Scientist: I'd like to understand the patch of the target this binder covers, and what that patch rewards. The target is an Ig domain-containing protein from Bacillaceae, perhaps one domain of it, and the binder is a nanobody. Residues are numbered sequentially along each chain, not by an antibody scheme.
Target sequence: MVYQAHIENIGWQSVKLNGQIAGTTCQGLRLEALTVRLENTIAQLKIEAHVQDYGWTAVRNNGEVVGTIGLNKRVEAIRLWSDKHKIMYRTHLQEIGWSNWKTNGEVSGTVGQNRAIEAIEIKLS
Starting nanobody: QVQLVESGGGSVQAGGSLRLSCAASGYTSSNIDWAWFRQAPGKGDERVAVIYADDGRTNYADSVKGRFTISQDNAKNTVYLQMNSLKPEDTALYYCASEDASSYVLSKVNWGQGTQVTVSS

Computed backbone of the complex, before any changes:
């Protein structure tokens, strides 16, 4: 599992691997965009994000950018799934902290509450 | 040690059909997940179809749904792609990939070298 976060005032952070934190905690910096990819598998990974003012975006494929760059829009929630692998993920939410772990297709984050995701952890089960 | 060999590529007129085959050697298990990928000039790789050994479940790229069919004969370690109603935009190098479905963690993907499909208008 390989992923990279685009963060308010920082831009693209370094690439993160299975279970590492992408983004920041306790700094009030929003997640704006994300890429997530699987390597060394024929399986597909899909990602969907709920983005400020846009709602749920189009479903994105392995390695594609989800969210926006340069528009100051927060990512508020995400869903990840694979047609083969169990994906585990959790989000650090503005003023709440870390969510519980979610799996394939479950929403991590909030919708309709104007609350940013600040960081994410993703791992294969 | 696993080797995948594709066959069945060639040139065809738009609206025509082709059937690709991919045979594997070196597997010790018949529990194999298969996929077909294609690479068109100037484009990235696209997974066209996949078939999973556990339940025979298939998935297709939106661009080929209803036109292409993946099938397998795991007794022969072979996967097929039936391509109907071909369009010029289907022109690409088609290659198979396999993964041992019963493989313990961190499966190795095996790749074929590919077979060219050219669809003329």
């Amino acid at each position: 599992m390989v992923y990279q976060a685009h963060i308010e005032n920082i831009g693209w952070q370094s690439v993160k691997l299975n279970g590492q934190i992408a983004g920041t905690t306790c700094q009030g910096l929003r997640l704006e965009a994300l890429t997530v990819r699987l390597e060394n598998t024929i399986a597909q990974l899909k990602i969907e994000a709920h983005v400020q003012d846009y709602g749920w975006t189009a479903v994105r494929n392995n390695g594609e950018v989800v969210g926006t760059i340069g528009l100051n829009k927060r990512v508020e929630a995400i869903r990840l799934w694979s047609d083969k692998h169990k994906i585990m993920y959790r989000t650090h939410l503005q003023e709440i902290g870390w969510s519980n772990w979610k799996t394939n297709g479950e929403v991590s984050g909030t919708v309709g509450q104007n609350r940013a995701i600040e960081a994410i952890e993703i791992k294969l089960s | 040690q696993v080797q995948l060999v594709e066959s069945g590529g060639g040139s065809v007129q738009a609206g025509g059909s082709l059937r690709l085959s991919c045979a594997a050697s070196g597997y010790t298990s018949s529990n194999i997940d298969w996929a077909w990928f294609r690479q068109a000039p100037g484009k990235g790789d696209e997974r066209v179809a996949v078939i999973y050994a556990d339940d025979g479940r298939t998935n297709y790229a939106d661009s080929v749904k209803g036109r292409f069919t993946i099938s397998q004969d795991n007794a022969k370690n072979t996967v097929y792609l039936q391509m109907n109603s071909l369009k010029p935009e289907d022109t690409a190098l088609y290659y198979c990939a396999s993964e041992d479905a019963s493989s313990y963690v961190l499966s190795k993907v095996n790749w074929g070298q590919g077979t060219q499909v050219t669809v003329s208008s």

Colleague: The starting nanobody covers two neighbouring stretches of the target's loops. One, Asn40 to Gln44, has greasy Ile42 at its centre; the other holds the oppositely charged pair Asp83 and Lys84. On the binder, Asp33 and Glu99 form salt bridges with Lys84, Arg47 forms one with Asp83, and Ala35 and Val109 pack against Ile42. Everything here, structures and binding effects alike, is computed; none of it has been measured in a laboratory.

Scientist: Take D33T/N59L/E99M/V109Q first: Asp33 in CDR1, Asn59 in CDR2, Glu99 and Val109 in CDR3. If we swap in that variant, does the binder hold onto the target any differently?

Colleague: Yes, it is predicted to hold far less well, so the parent sequence stays. In the parent, Asp33 and Glu99 both pair with target Lys84, Glu99 also hydrogen-bonds to Thr41 and the backbone of Ile42, and Val109 packs on Asn40, Thr41 and Ile42. Asn59 only grazes Asp83. Threonine and methionine carry no charge, so losing both partners of Lys84 is a likely reason. The model can't place this variant reliably, so its new contacts are unknown.

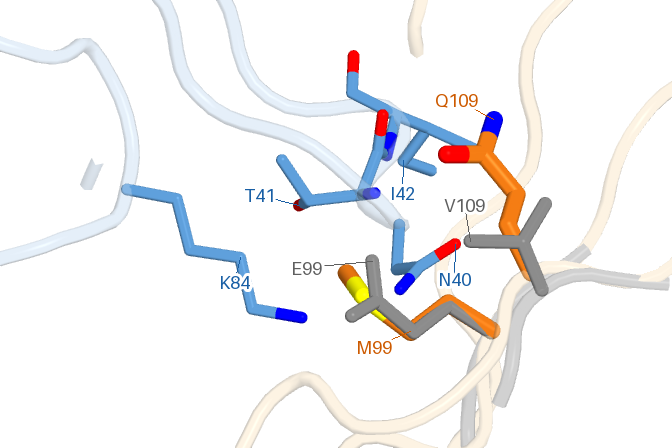
E99M and V109Q laid onto the earlier design's pose, with old side chains gray, new ones orange, and target residues Asn40, Thr41, Ile42 and Lys84 blue. These views use one predicted model apiece and draw its polar contacts as dashes; the text counts only contacts that most of the models share.

Scientist: Next, E99D/V109Y, both in CDR3. What consequence does it have for the binding of the nanobody to the target?

Colleague: Binding is predicted to become weaker, and the parent sequence is kept. Aspartate keeps Glu99's negative charge but is shorter, while tyrosine is much bulkier than the valine that packs around Ile42. Either change of size could be to blame; the pair can't be separated, and no dependable pose shows what replaces the old contacts.

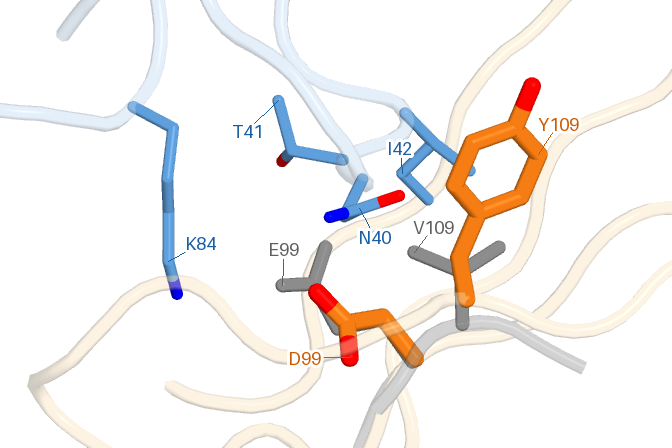
E99D and V109Y in close-up, with target residues Asn40, Thr41, Ile42 and Lys84.

Scientist: Comment on whether W34Y/V109E favours or disfavours binding to the target. Trp34 is in CDR1, and Val109 is the CDR3 position we just discussed.

Colleague: It disfavours binding, by the prediction, so this candidate isn't carried forward. Trp34 makes only a glancing contact with Ile42, whereas Val109 packs on Asn40, Thr41 and Ile42. Putting a charged glutamate beside greasy Ile42 is a plausible cause, though the variant's own pose is too uncertain to confirm it.

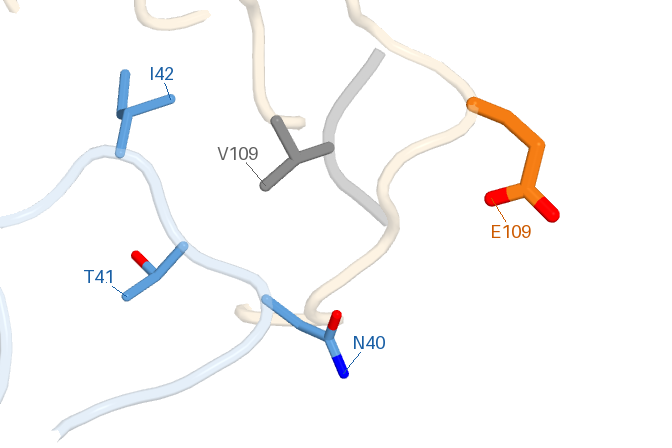
V109E laid onto the earlier design's pose, with target residues Asn40, Thr41 and Ile42.

Scientist: Now D33S/V50L/E99Q/S107L. Val50 is in CDR2 and Ser107 in CDR3. Does it hurt the nanobody's binding?

Colleague: Yes, it is predicted to hurt binding badly, and the parent sequence stands. Serine and glutamine are neutral, so both acids that pair with Lys84 are gone again, which probably matters. Val50 touches Ile42 and Asp83 only lightly, and Ser107 barely reaches Asn40. With no trustworthy pose, the effects of V50L and S107L can't be read separately.

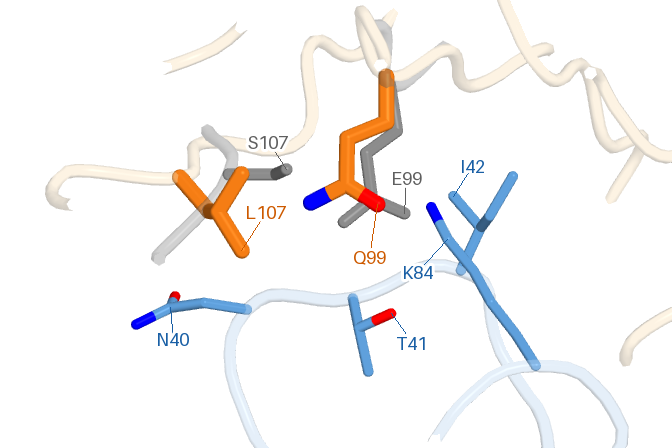
E99Q and S107L laid onto the earlier design's pose, with target residues Asn40, Thr41, Ile42 and Lys84.

Scientist: Is the D33P/V50Y/N59L/E99T variant predicted to bind the target less well than the parent sequence?

Colleague: Yes, the model predicts much weaker binding, and nothing is carried forward. Proline and threonine also remove both negative charges facing Lys84, the likeliest common thread here. V50Y and N59L alter residues with only slight contacts, and their share is unknown because the variant has no confident placement.

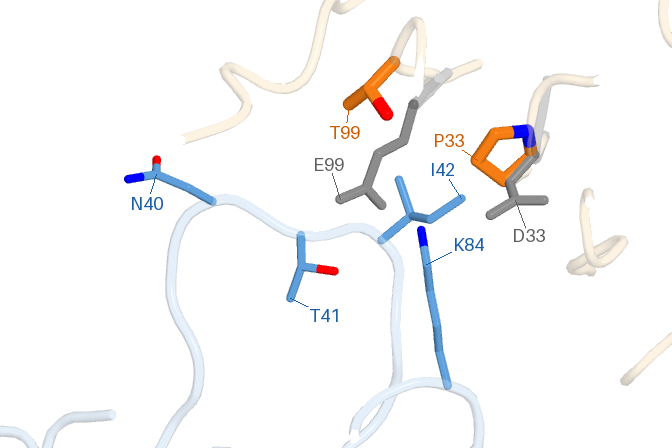
D33P and E99T laid onto the earlier design's pose, with target residues Asn40, Thr41, Ile42 and Lys84.

Scientist: If we swap in the Y52S/A97I variant, with Tyr52 in CDR2 and Ala97 in CDR3, does the nanobody hold onto the target any differently?

Colleague: Yes, it loses a great deal of its hold in the prediction, so the parent sequence remains. Tyr52 hydrogen-bonds to Asp83 and packs on both Asp83 and Lys84. Serine is too small to offer the same surface, a reasonable explanation. Ala97 just brushes Ile42, and whether the bulkier isoleucine adds to the harm can't be told from this pair.

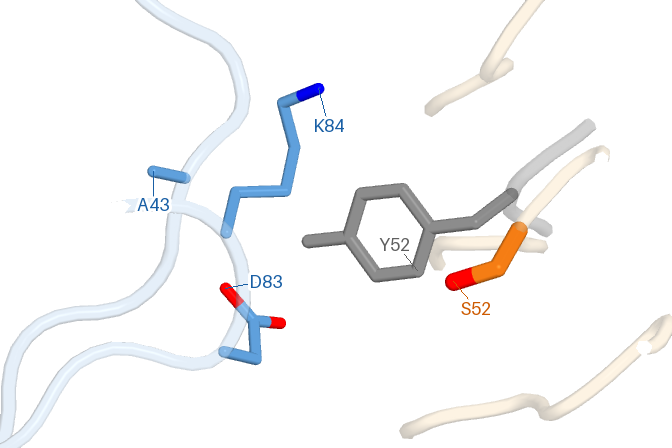
Y52S in close-up, with target residues Ala43, Asp83 and Lys84.

Scientist: What consequence does W34F/Y52E have for binding?

Colleague: Binding is predicted to become weaker, and both replacements are dropped. Glutamate lacks tyrosine's aromatic ring and puts a negative charge near the target's Asp83, so repulsion may contribute, even with Lys84 close by. Trp34's contact was slight to begin with. The variant's pose isn't firm enough to settle the matter.

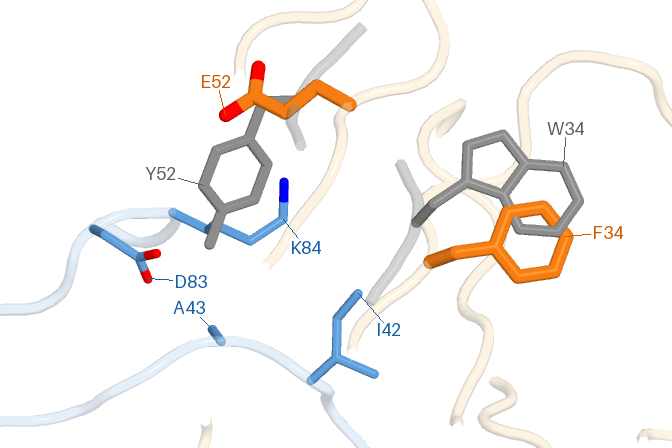
W34F and Y52E in close-up, with target residues Ile42, Ala43, Asp83 and Lys84.

Scientist: Comment on whether N59R/A97I favours or disfavours binding.

Colleague: It is predicted to disfavour binding, so the parent sequence is unchanged. Arginine near Asp83 might look attractive on charge alone, yet the candidate loses. Extra bulk from isoleucine at position 97 could be responsible, but the contacts don't explain the result, since the modelled pose is unreliable.

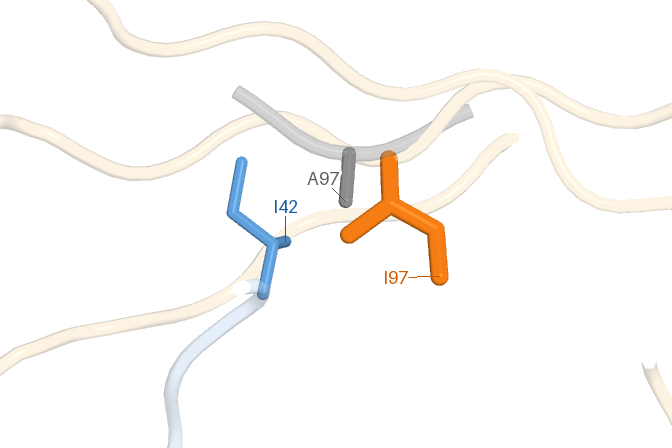
A97I in close-up, with target residue Ile42.

Scientist: Then W34R/Y52W/Y104I/V105P. Tyr104 and Val105 are in CDR3 and have no steady contact with the target. Does this hurt the nanobody's binding?

Colleague: No, it is predicted to help, and all four replacements pass into the new parent sequence. Trp52 gives up tyrosine's hydrogen bond to Asp83 but packs across Ile42, Ala43, Asp83 and Lys84. Its larger aromatic surface is a likely benefit. Pro105 now packs on His85, and the unchanged Asp54 gains a salt bridge with Lys84, while Glu99 stops packing on Ile42. Arg34 still only grazes Ile42, and Ile104 finds no steady contact. The four arrive together, so none can claim the credit.

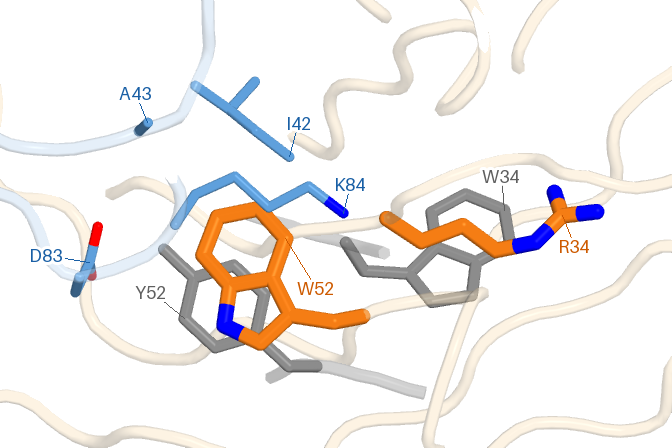
W34R and Y52W in close-up, with target residues Ile42, Ala43, Asp83 and Lys84.

Scientist: Is the A101S/S107L variant, both replacements in CDR3, predicted to bind less well than the parent sequence?

Colleague: No, better binding is predicted, and both join the parent sequence. Ser107 barely touched Asn40; Leu107 packs on Asn40, His85 and Leu124. A greasy side chain meeting the target's Leu124 is a sensible reason. Ser101 still makes only light contact, now with His85 as well as Lys84. Glu99 packs on Ile42 again and gains a hydrogen bond to His85. S107L also appeared in a losing candidate, but there both Asp33 and Glu99 had been replaced too.

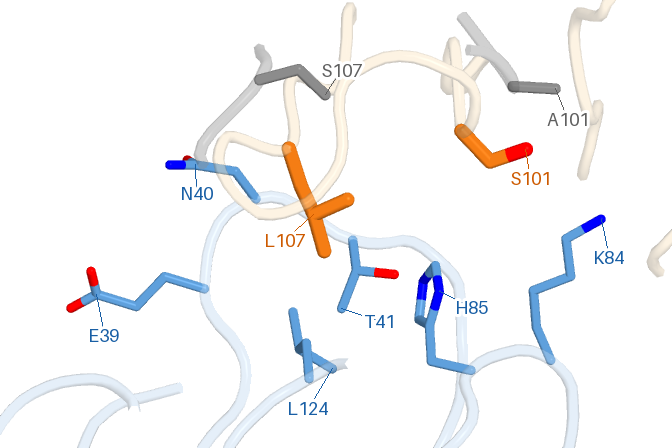
A101S and S107L in close-up, with target residues Glu39, Asn40, Thr41, Lys84, His85 and Leu124.

Scientist: If we swap in the D33G/A97G variant, does the nanobody hold onto the target any differently?

Colleague: Yes, it is predicted to hold far less well, and the parent sequence stays. Glycine has no side chain to pair with Lys84, so losing the charge of Asp33 is the probable cause. Ala97 touches Ile42 only faintly, though a glycine there might matter too. The model offers no dependable pose to check.

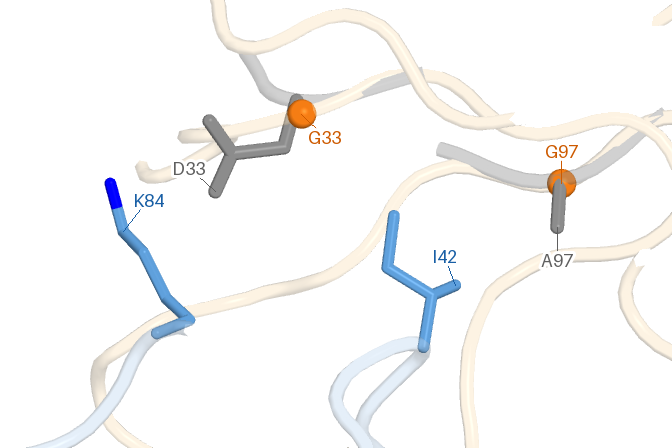
D33G and A97G laid onto the earlier design's pose, with target residues Ile42 and Lys84.

Scientist: What consequence does S101N/K108P have for binding? Lys108 is also in CDR3.

Colleague: The model predicts weaker binding, so neither replacement is kept. Asn101 does gain a hydrogen bond to Lys84, and Arg47 gains one to Gln44. But Asp54 loses its salt bridge with Lys84, Glu99 its hydrogen bond to His85, and Leu107 its packing on Asn40; Pro108 also gives up a slight touch on Asn40. The new polar contacts seem not to repay the lost ones.

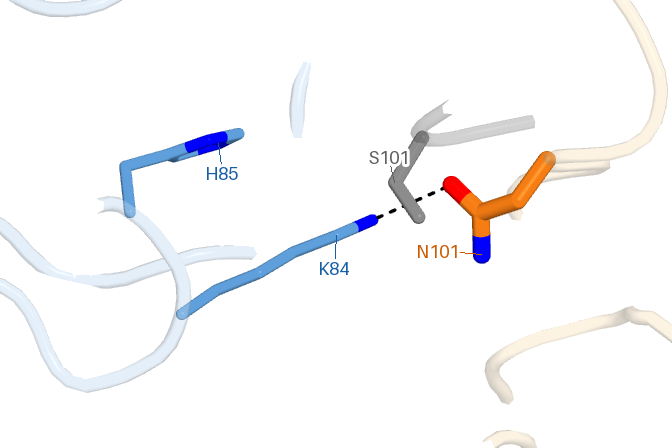
S101N in close-up, with target residues Lys84 and His85.

Scientist: Comment on whether S101I/L107S/K108D/V109M favours or disfavours binding.

Colleague: The prediction is that it disfavours binding; the parent sequence is retained. Ser107 falls back to a faint touch on Asn40, losing His85 and Leu124, probably because serine is small and polar. Glu99 also loses its hydrogen bond to His85. Met109 packs on the same three residues as Val109, so those contacts show no fault in it. Ile101 barely touches Lys84, and Asp108 makes no steady contact.

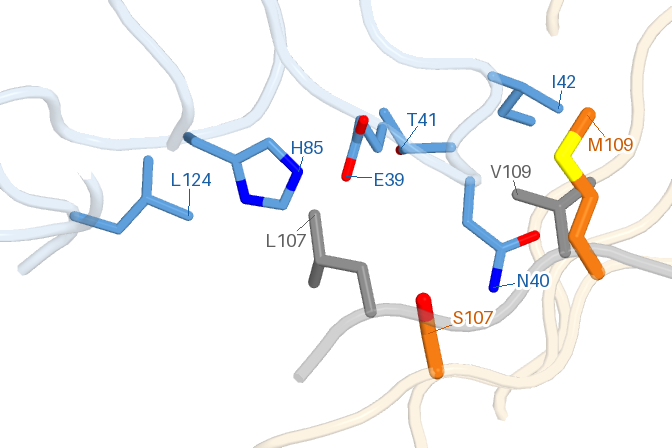
L107S and V109M in close-up, with target residues Glu39, Asn40, Thr41, Ile42, His85 and Leu124.

Scientist: Does D33P/R34N/A35V/L107D hurt the nanobody's binding? Ala35 is the CDR1 residue packed on Ile42.

Colleague: Yes, severely, according to the prediction, so nothing changes in the parent sequence. Asp33's charge opposite Lys84 is gone, and a charged aspartate replaces the leucine packed near Leu124; both are likely to cost binding. A35V and R34N can't be judged separately, as the variant's placement is unclear.

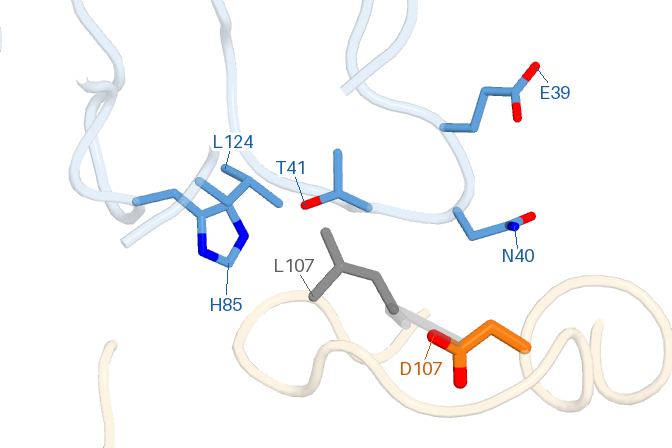
L107D laid onto the earlier design's pose, with target residues Glu39, Asn40, Thr41, His85 and Leu124.

Scientist: Is the V50I/W52D/E99S/L107S variant predicted to bind less well than the parent sequence?

Colleague: Yes, the model predicts far weaker binding, and the parent sequence survives. Trp52, Glu99 and Leu107 all make several contacts, and all three are replaced by smaller side chains, which probably strips away much of the interface. V50I changes a residue that barely meets Ile42. No reliable pose shows which loss weighs most.

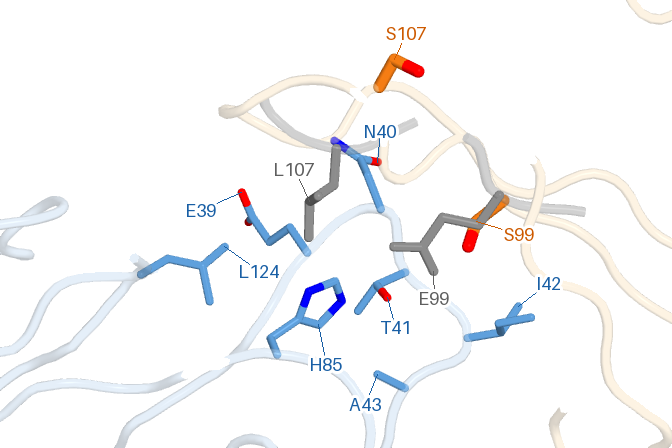
E99S and L107S in close-up, with target residues Glu39, Asn40, Thr41, Ile42, Ala43, His85 and Leu124.

Scientist: If we swap in the V50N/S103N variant, with Ser103 in CDR3, does the nanobody hold onto the target any differently?

Colleague: Yes, it is predicted to hold on better, and both replacements enter the parent sequence. Neither asparagine has a steady contact with the target; Asn50 even loses Val50's light touch on Ile42. Elsewhere, Trp52 gains a hydrogen bond to the backbone of Asp83, and Ile104 now packs on Leu124. Those gains may account for the improvement, but the contacts don't show how the replacements bring them about.

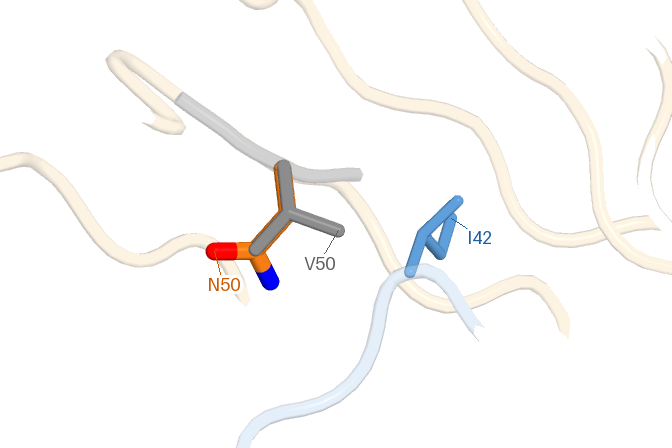
V50N in close-up, with target residue Ile42.

Scientist: What consequence does A35M/V109F have for binding?

Colleague: Binding is predicted to become much weaker, and the parent sequence is kept. Ala35 and Val109 both pack on Ile42, and both replacements are considerably larger. Crowding is a fair guess, but there is no confident pose to test it or to divide the blame.

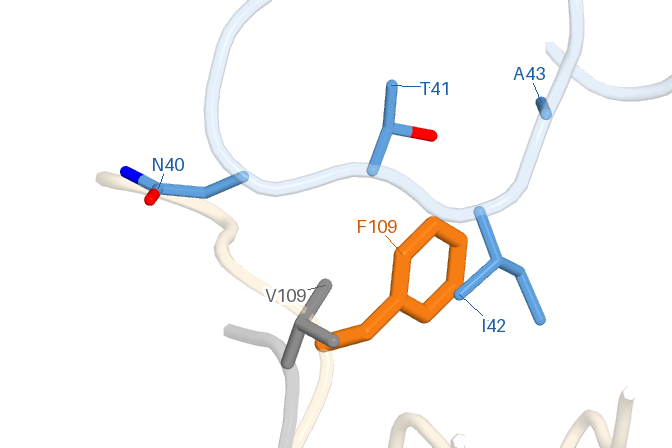
V109F laid onto the earlier design's pose, with target residues Asn40, Thr41, Ile42 and Ala43.

Scientist: Comment on whether W52Y/K108N favours or disfavours binding.

Colleague: It strongly disfavours binding in the prediction, so the parent sequence holds. Tyr52 still packs on Ile42, Asp83 and Lys84 and hydrogen-bonds to Asp83, but it loses Ala43 and the bond to Asp83's backbone. Its smaller aromatic surface may be part of the reason. Glu99 also stops packing on Ile42 and loses its bond to His85, and Asp33 packs on Ile42 instead of Lys84. Asn108 gives up a faint touch on Asn40, so the tyrosine can't take all the blame.

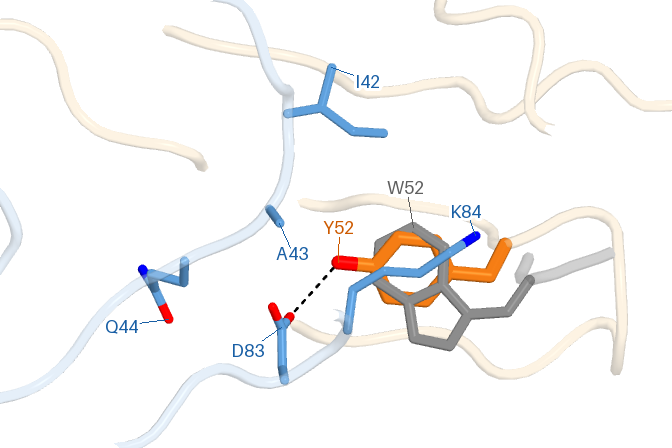
W52Y in close-up, with target residues Ile42, Ala43, Gln44, Asp83 and Lys84.

Scientist: Which design comes out best overall, and how does it differ from the start?

Colleague: The one that gained V50N/S103N. It also carries W34R, Y52W, A101S, Y104I, V105P and S107L, and is predicted to bind far better than the starting nanobody. The model is moderately confident in its interface.
Best design: QVQLVESGGGSVQAGGSLRLSCAASGYTSSNIDRAWFRQAPGKGDERVANIWADDGRTNYADSVKGRFTISQDNAKNTVYLQMNSLKPEDTALYYCASEDSSNIPLLKVNWGQGTQVTVSS

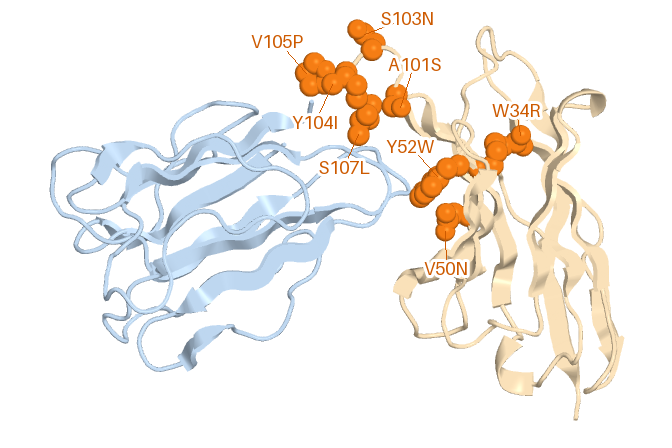
The whole final complex, with the target pale blue, the binder pale orange, and side chains that differ from the start shown as orange spheres.

Scientist: So what does this target want from a binder?

Colleague: The predictions favour acids facing Lys84: Asp33 and Asp54 both pair with it in the best design. Every replacement of Asp33 loses, always alongside others. Glu99 looks equally worth keeping, for its bonds to Thr41, His85 and the backbone of Ile42; even the shorter aspartate appears only in a losing candidate.

At position 52 they favour a broad aromatic, tryptophan over tyrosine, with serine, glutamate and aspartate all in losing candidates. Around Ile42, they favour keeping the small Ala35 and the modest, greasy Val109. Polar, charged and larger side chains at 109 all lose in company, though methionine keeps the same contacts. At 107, leucine suits the surface by His85 and Leu124, with Ile104 and Pro105 also packing on Leu124; serine and aspartate look like poor substitutes.

Position 50 is less clear: asparagine is in a winner, while leucine, isoleucine and tyrosine are in losers. Replacements at Asn59, Ala97 and Lys108 never appear in a winning candidate, so leaving them alone is the cautious choice. Because replacements nearly always came in groups, these are leanings to test one at a time, and whether any of these designs truly binds remains unknown.